The target is a HepT-like domain-containing protein from Carboxydothermus.

Target sequence: MTPRDIMIISARIKEELKNIKKLEDELIEKGYYSGQKNLKKILSGDSFIIRAVASILHDIYVCIENIFKIIAREFDGKVPASENWHKELLLQMALDIDGVRKRVISRELWEKLEELRGFRHVFRNVYGFNLNEEKILALLIKLPDTLRLFFAEIEEFIEFLQKSVADRE

Starting minibinder sequence: SLEKEYRASLNPKQKKIFDKVLKASKKIEKAYDKKGKKLLKKLKKSGKYSDDEIERIMRKFRMKGFVLEFRVMLRGMKLMEQ

Computed backbone of the complex, before any changes:
């Protein structure tokens, strides 16, 4: 793997990080990065706002998944393709792969991202009036910490990647 | 495929910068390959070094080329952000 390949992979991952930040900034601008009490007021009974927030949460996870697909394809040589591929991909990022790479994400981050991954299927059922609002609220409350950890761990992986390739030469 | 896919996502100004830095990076690679072959022959002919010592010296030499290519690519990426 050349310095050119490593830099291009890093650039593509950074573009997805910018997309996630853009989505996060939209939530901040609308006041959705606020305390639980305020969020309950904002979300309560407004299906339009609930759908908008759900779409942003879904898009954030799509960007995260795109980063993981890049890593799986370019380093692991295998992107999961089974019926359960999105669960397998997330788990793959939490595993060390001997002779290839260290884990991309910690166990802690993996657990937080499992909640967002599970939400992907609920999003397609936009007419649910009950559990979906409470789940969206719970995800929003946790999202700042989840994304802070995600940005830190992906940046650490990029730095490790660049150092590891240089040392192997 | 990776270079091709990434290049396809760039605007025309970015493509010009990207093509220039790729060319510069590949030129550095060729120069270090040529100098590396010369260095390897010199080390073997000297008779002063074990195979392990030669391998360590050659790794260090190739690392210098890698670092220069990395720096060129990094500068190009920063220019494309403007």
């Amino acid at each position: 793997m050349t310095p050119r390949d490593i830099m291009i992979i890093s650039a593509r991952i950074k573009e997805e990080l910018k997309n996630i930040k853009k989505l996060e900034d939209e939530l901040i601008e609308k006041g959705y990065y606020s305390g639980q009490k305020n969020l309950k007021k904002i979300l309560s009974g407004d299906s339009f706002i609930i759908r908008a927030v759900a779409s942003i949460l879904h898009d954030i996870y799509v960007c995260i998944e795109n980063i993981f697909k890049i890593i799986a394809r370019e380093f692991d040589g295998k992107v999961p393709a089974s019926e359960n591929w999105h669960k397998e991909l997330l788990l793959q990022m939490a595993l060390d792969i001997d002779g290839v790479r260290k884990r991309v994400i910690s166990r802690e981050l993996w657990e937080k991202l499992e909640e967002l991954r599970g939400f992907r299927h609920v999003f397609r059922n936009v007419y649910g009036f009950n559990l979906n609002e409470e789940k969206i609220l719970a995800l929003l409350i946790k999202l700042p910490d989840t994304l802070r950890l995600f940005f830190a761990e992906i940046e650490e992986f990029i730095e490790f990647l660049q150092k590891s390739v240089a040392d192997r030469e | 495929s990776l270079e091709k896919e990434y290049r396809a996502s760039l605007n025309p100004k970015q493509k010009k910068i990207f093509d220039k830095v790729l060319k510069a990076s590949k030129k550095i690679e060729k120069a270090y390959d040529k100098k590396g072959k010369k260095l390897l022959k010199k080390l073997k002919k000297s008779g002063k070094y074990s195979d392990d010592e030669i391998e360590r010296i050659m790794r260090k030499f190739r690392m210098k080329g890698f670092v220069l290519e990395f720096r060129v690519m990094l500068r190009g990426m920063k220019l494309m952000e403007q």

Every structure and outcome here is computed, so "better" and "worse" describe predicted interfaces and not measured binding.

We begin with M63K, in the binder's third helix, and predicted affinity increases. Met63 rests against Ala166 and Asp167 near the target's C-terminus. The lysine only grazes Asp167, while the binder's Phe66 picks up the target's Thr2. A positive charge may suit this acidic tail, though the contacts alone hardly explain the gain. We keep Lys63.

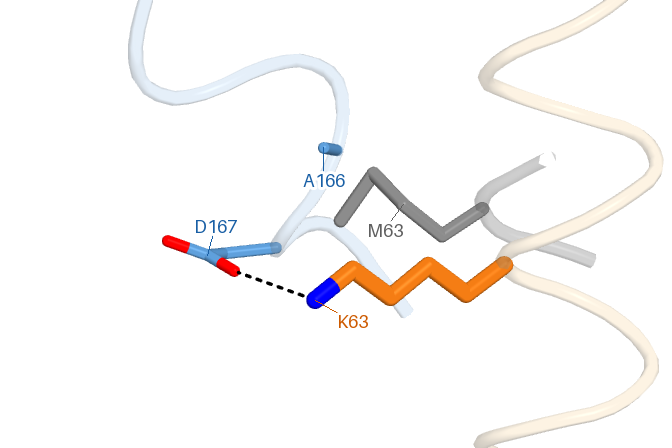
M63K beside the target's Ala166 and Asp167, with the old side chain gray, the new one orange and target residues blue. Throughout, dashed lines are the polar contacts of just the one model drawn; a bond that most other predictions lack is treated as absent in the text.

The next design pairs L22R with F70Y, and is predicted to be strongly deleterious. Leu22, in the second helix, lies against the target's Arg4; an arginine there brings a like charge and scarcely makes contact. In the third helix, Tyr70 retains the target's Met7 and Val165 but loses phenylalanine's contacts with Pro3 and Gln162. Either edit could be responsible, and both are dropped.

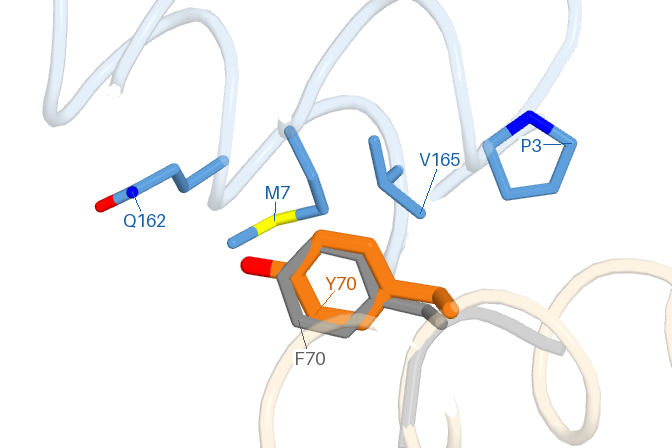
F70Y with the target's Pro3, Met7, Gln162 and Val165.

With E69S, predicted affinity decreases. Glu69, in the third helix, touches the target's Pro3 and forms a salt bridge with its Arg4. Serine still reaches Pro3 but is short and uncharged, so the missing bridge is the likely cost. Glu69 stays.

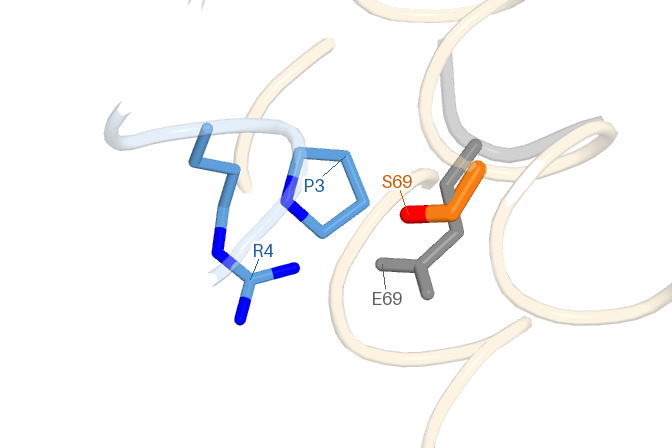
E69S near the target's Pro3 and Arg4.

E29P is predicted to be severely damaging. Glu29 also pairs with the target's Arg4, from the second helix, and with proline the binder has no reliable placement. Proline both removes the charge and tends to disrupt helices, and we cannot separate those effects. We discard it.

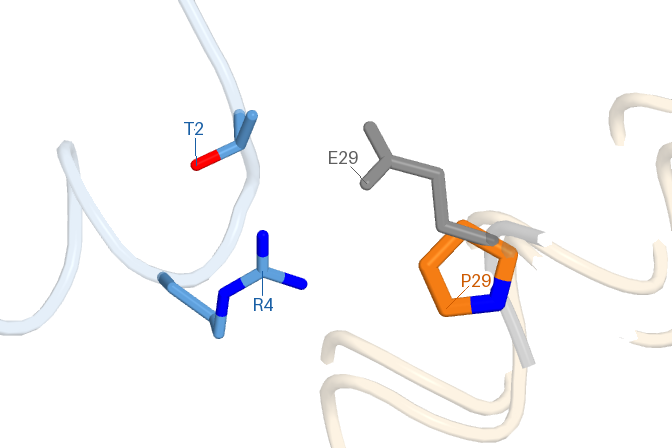
E29P alongside the target's Thr2 and Arg4.

Combine E29D, R59Y and E69Q, and predicted affinity decreases sharply. No trustworthy pose emerges. Aspartate shortens one partner of the target's Arg4 and glutamine neutralizes the other, which plausibly undermines that site. The binder's Arg59 has no steady target contact beforehand, but its replacement could also contribute. None is kept.

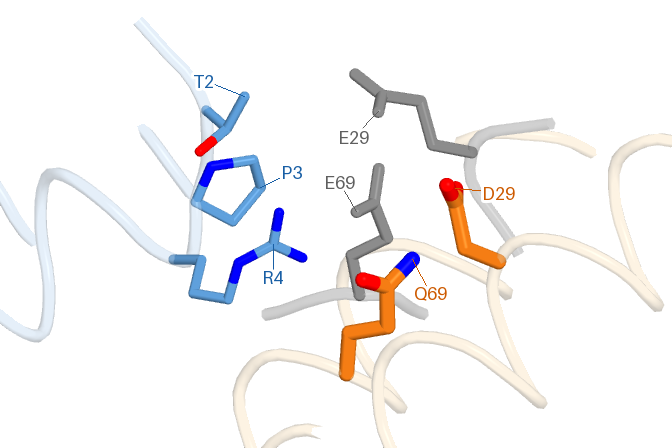
E69Q and E29D around the target's Thr2, Pro3 and Arg4.

F70L together with M73L is predicted to be beneficial. At position 70, leucine keeps the target's Pro3 and Gln162 and trades Met7 and Val165 for Ile6. One turn along, Leu73 holds methionine's contacts with the target's Arg4 and Met7 and adds Pro3. The binder's Phe18 now reaches Met7 too. Leucines may fit this largely nonpolar patch more comfortably, though the credit belongs to the pair. This becomes the best design so far.

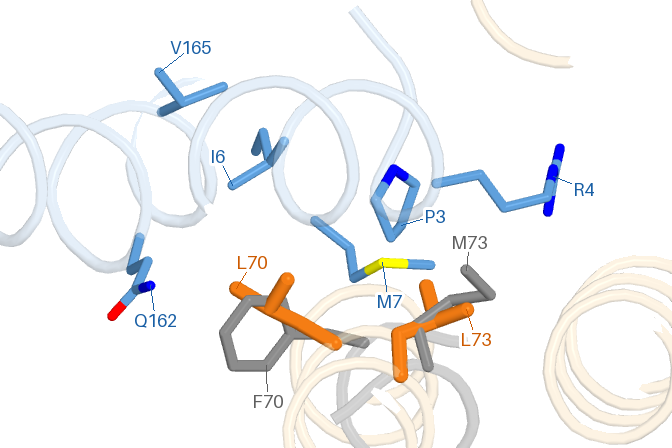
F70L and M73L against the target's Pro3, Arg4, Ile6, Met7, Gln162 and Val165.

Now E69K, which is predicted to be deleterious. Lysine still touches the target's Pro3, but the salt bridge to Arg4 is gone, and the binder's Ser25 and Lys26 lose hold of that arginine as well. As with serine, removing the acid seems costly, so we retain the glutamate.

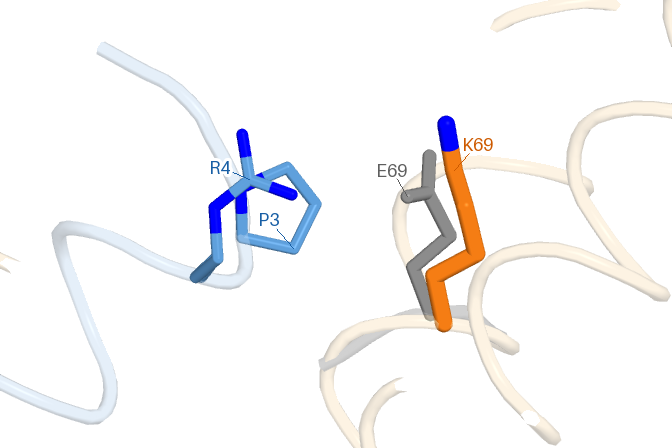
E69K beside the target's Pro3 and Arg4.

For S25K, we see a large decrease in predicted affinity. Ser25, in the second helix, sits against the target's Arg4 and hydrogen-bonds to it. With lysine, the complex cannot be modelled with confidence. A long, positive side chain probably crowds and repels the arginine, and we stay with serine.

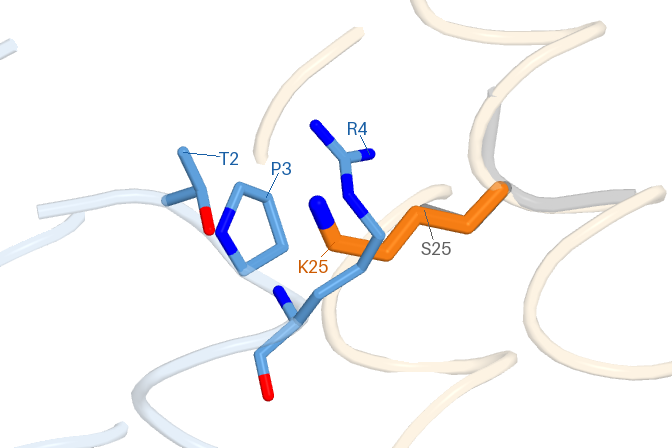
S25K laid onto the earlier design's pose, with the target's Thr2, Pro3 and Arg4.

Its neighbor's edit, K26A, is predicted to be neutral. Lys26 leans on the target's Arg4, which alanine hardly reaches. The binder's Ser25 and Glu29 also lose their bonds to Arg4, so the contacts do not explain why so little changes. With nothing gained, Lys26 remains.

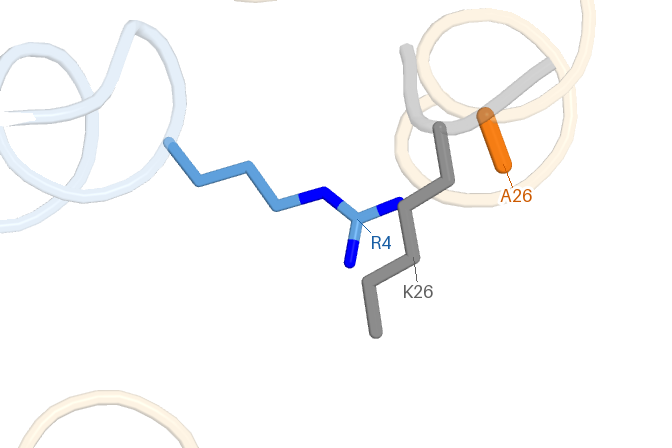
K26A next to the target's Arg4.

K63R is predicted to be tolerated, with no real gain. In the best design so far, Lys63 forms a salt bridge with the target's Asp167. Arginine instead hydrogen-bonds to that residue's backbone and also touches Ala166. Either positive side chain appears to serve, and we continue with lysine.

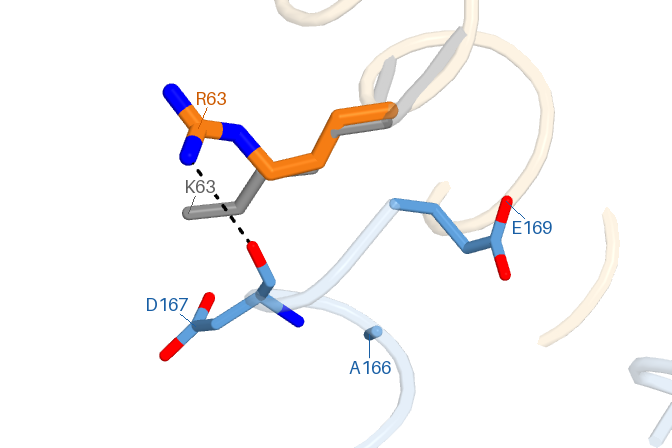
K63R with the target's Ala166, Asp167 and Glu169.

The next design carries K26R, L74N and M77A, and predicted affinity increases. Arg26 still lies against the target's Arg4, despite the like charge. In the third helix, Asn74 exchanges leucine's packing on the target's Met7 and Gln162 for a hydrogen bond to Gln162. Ala77 keeps Met7 while giving up methionine's contacts with the target's Ser10, Ala11 and Lys14. The hydrogen bond or reduced bulk may help, but no edit is tested alone. All three go forward.

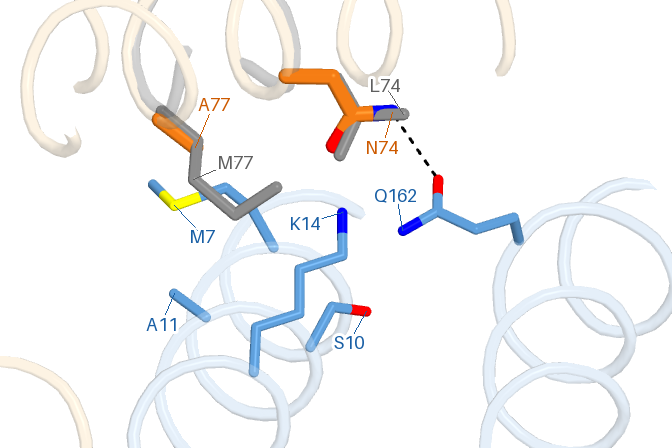
M77A and L74N facing the target's Met7, Ser10, Ala11, Lys14 and Gln162.

Together, L22V, K42R, F66V and E81A are predicted to be advantageous. Val22 draws back from the target's Arg4, and position 42 has no steady contact before or after. Phe66 spans the target's Thr2, Pro3, Ile6 and Ala166, whereas valine settles on Val165 and Ala166. Ala81 replaces a salt bridge to the target's Lys18 with a backbone hydrogen bond. Smaller side chains may let the helices seat better, though we cannot single one out. We adopt all four.

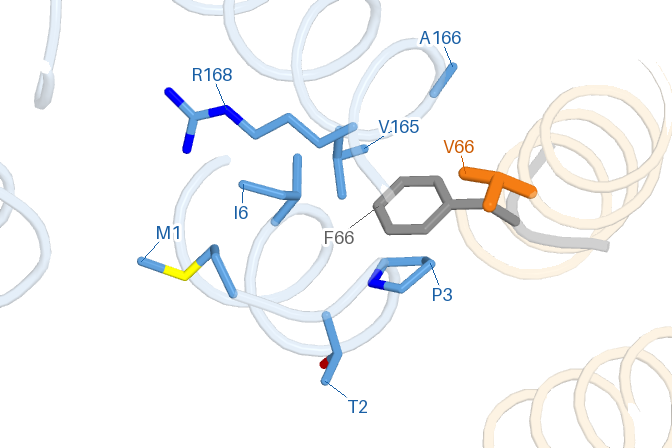
F66V among the target's Met1, Thr2, Pro3, Ile6, Val165, Ala166 and Arg168.

With L2Y and A81G, predicted affinity decreases. Leu2, in the first helix, contacts the target's Asp5, Ile8, Ile9 and Glu74. Tyrosine loses Asp5 but gains a hydrogen bond to the target's Arg12. Gly81 keeps the backbone bond to Lys18, while the binder's Ala77 loses the target's Met7. Glycine might loosen the helix end, but the contacts give no clear cause. Neither edit is retained.

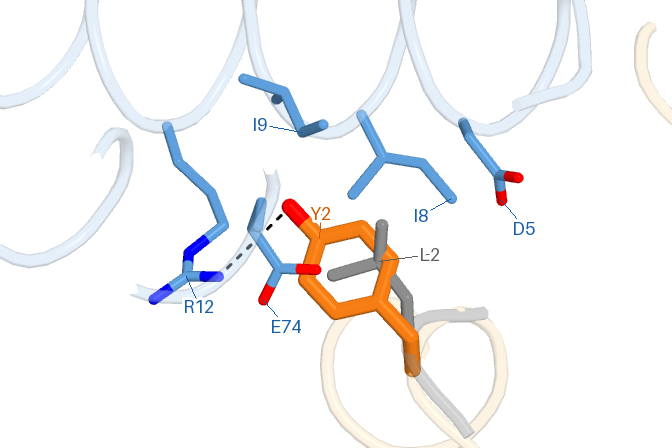
L2Y with the target's Asp5, Ile8, Ile9, Arg12 and Glu74.

The combination of Y6G, V22I, E69N and L70Y is predicted to be highly damaging. Glycine nearly abolishes Tyr6's packing on the target's Ile8 and Arg12. Ile22 regains contact with the target's Arg4, but Asn69 forfeits the salt bridge to it. Tyr70 keeps the target's Gln162 and loses Pro3 and Val165. Several losses probably add up, and the design is set aside.

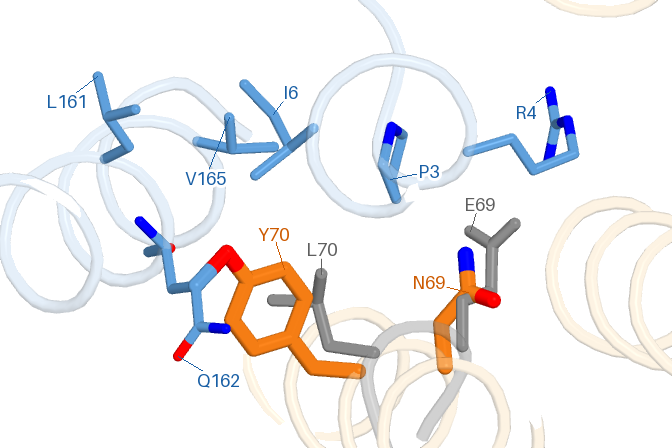
L70Y and E69N near the target's Pro3, Arg4, Ile6, Leu161, Gln162 and Val165.

Predicted affinity decreases steeply with Y6I, S25E and R26L. There is no dependable pose to inspect. The edits remove the ring lying on the target's Ile8 and Arg12 and change two neighbors of its Arg4. Glutamate might seem a natural partner for arginine, but position 25 may lack room for it. The blame remains uncertain, and we keep none.

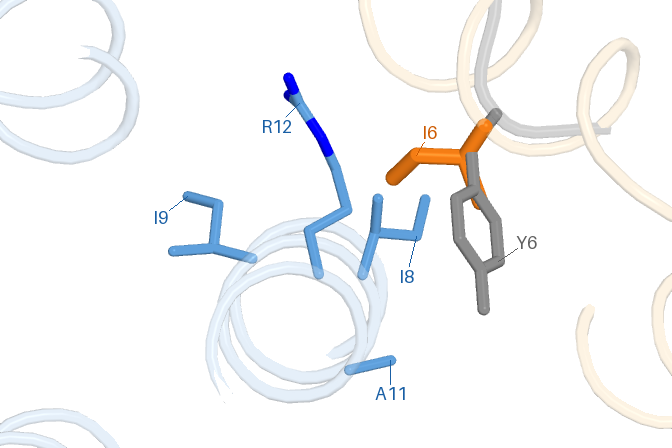
Y6I laid onto the earlier design's pose, with the target's Ile8, Ile9, Ala11 and Arg12.

E69H with L73R is predicted to be strongly deleterious. Again the binder finds no convincing position. Histidine removes an acidic partner of the target's Arg4, while arginine puts a positive charge where leucine nestles against Pro3, Arg4 and Met7. Both plausibly hurt, and both are rejected.

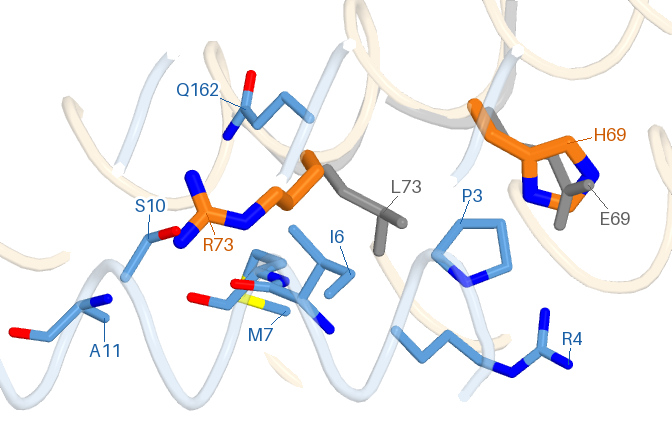
L73R and E69H laid onto the earlier design's pose, with the target's Pro3, Arg4, Ile6, Met7, Ser10, Ala11 and Gln162.

The best design overall therefore carries L22V, K26R, K42R, M63K, F66V, F70L, M73L, L74N, M77A and E81A. Its interface is confidently modelled, and its predicted affinity is far above that of the start.

Final sequence: SLEKEYRASLNPKQKKIFDKVVKASRKIEKAYDKKGKKLLKRLKKSGKYSDDEIERIMRKFRKKGVVLELRVLNRGAKLMAQ

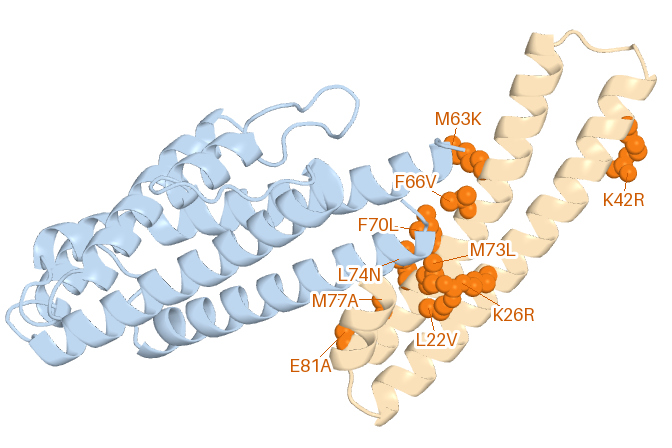
The whole final complex, with the target pale blue, the binder pale orange and side chains that differ from the start as orange spheres.

So what does this target want? The predictions favor surrounding its Arg4 with glutamates at binder positions 29 and 69 and a small hydrogen-bonding serine at 25, while position 26 is more forgiving. They favor aliphatic side chains, Val66, Leu70 and Leu73, over the patch formed by the target's Pro3, Met7, Val165 and Ala166, with Asn74 bonding to its Gln162 and a small Ala77 beside Met7. Some of these are supported only in combination. The binder's Leu2, Tyr6 and Phe18 cover the target's Ile8, and a lysine or arginine at binder position 63 suits the acidic tail.

The predictions argue against replacing Glu69, putting proline at 29 or lysine at 25. Less certainly, since other edits accompany them, they disfavor tyrosine at 70, arginine at 22 or 73, and losing the ring at 6.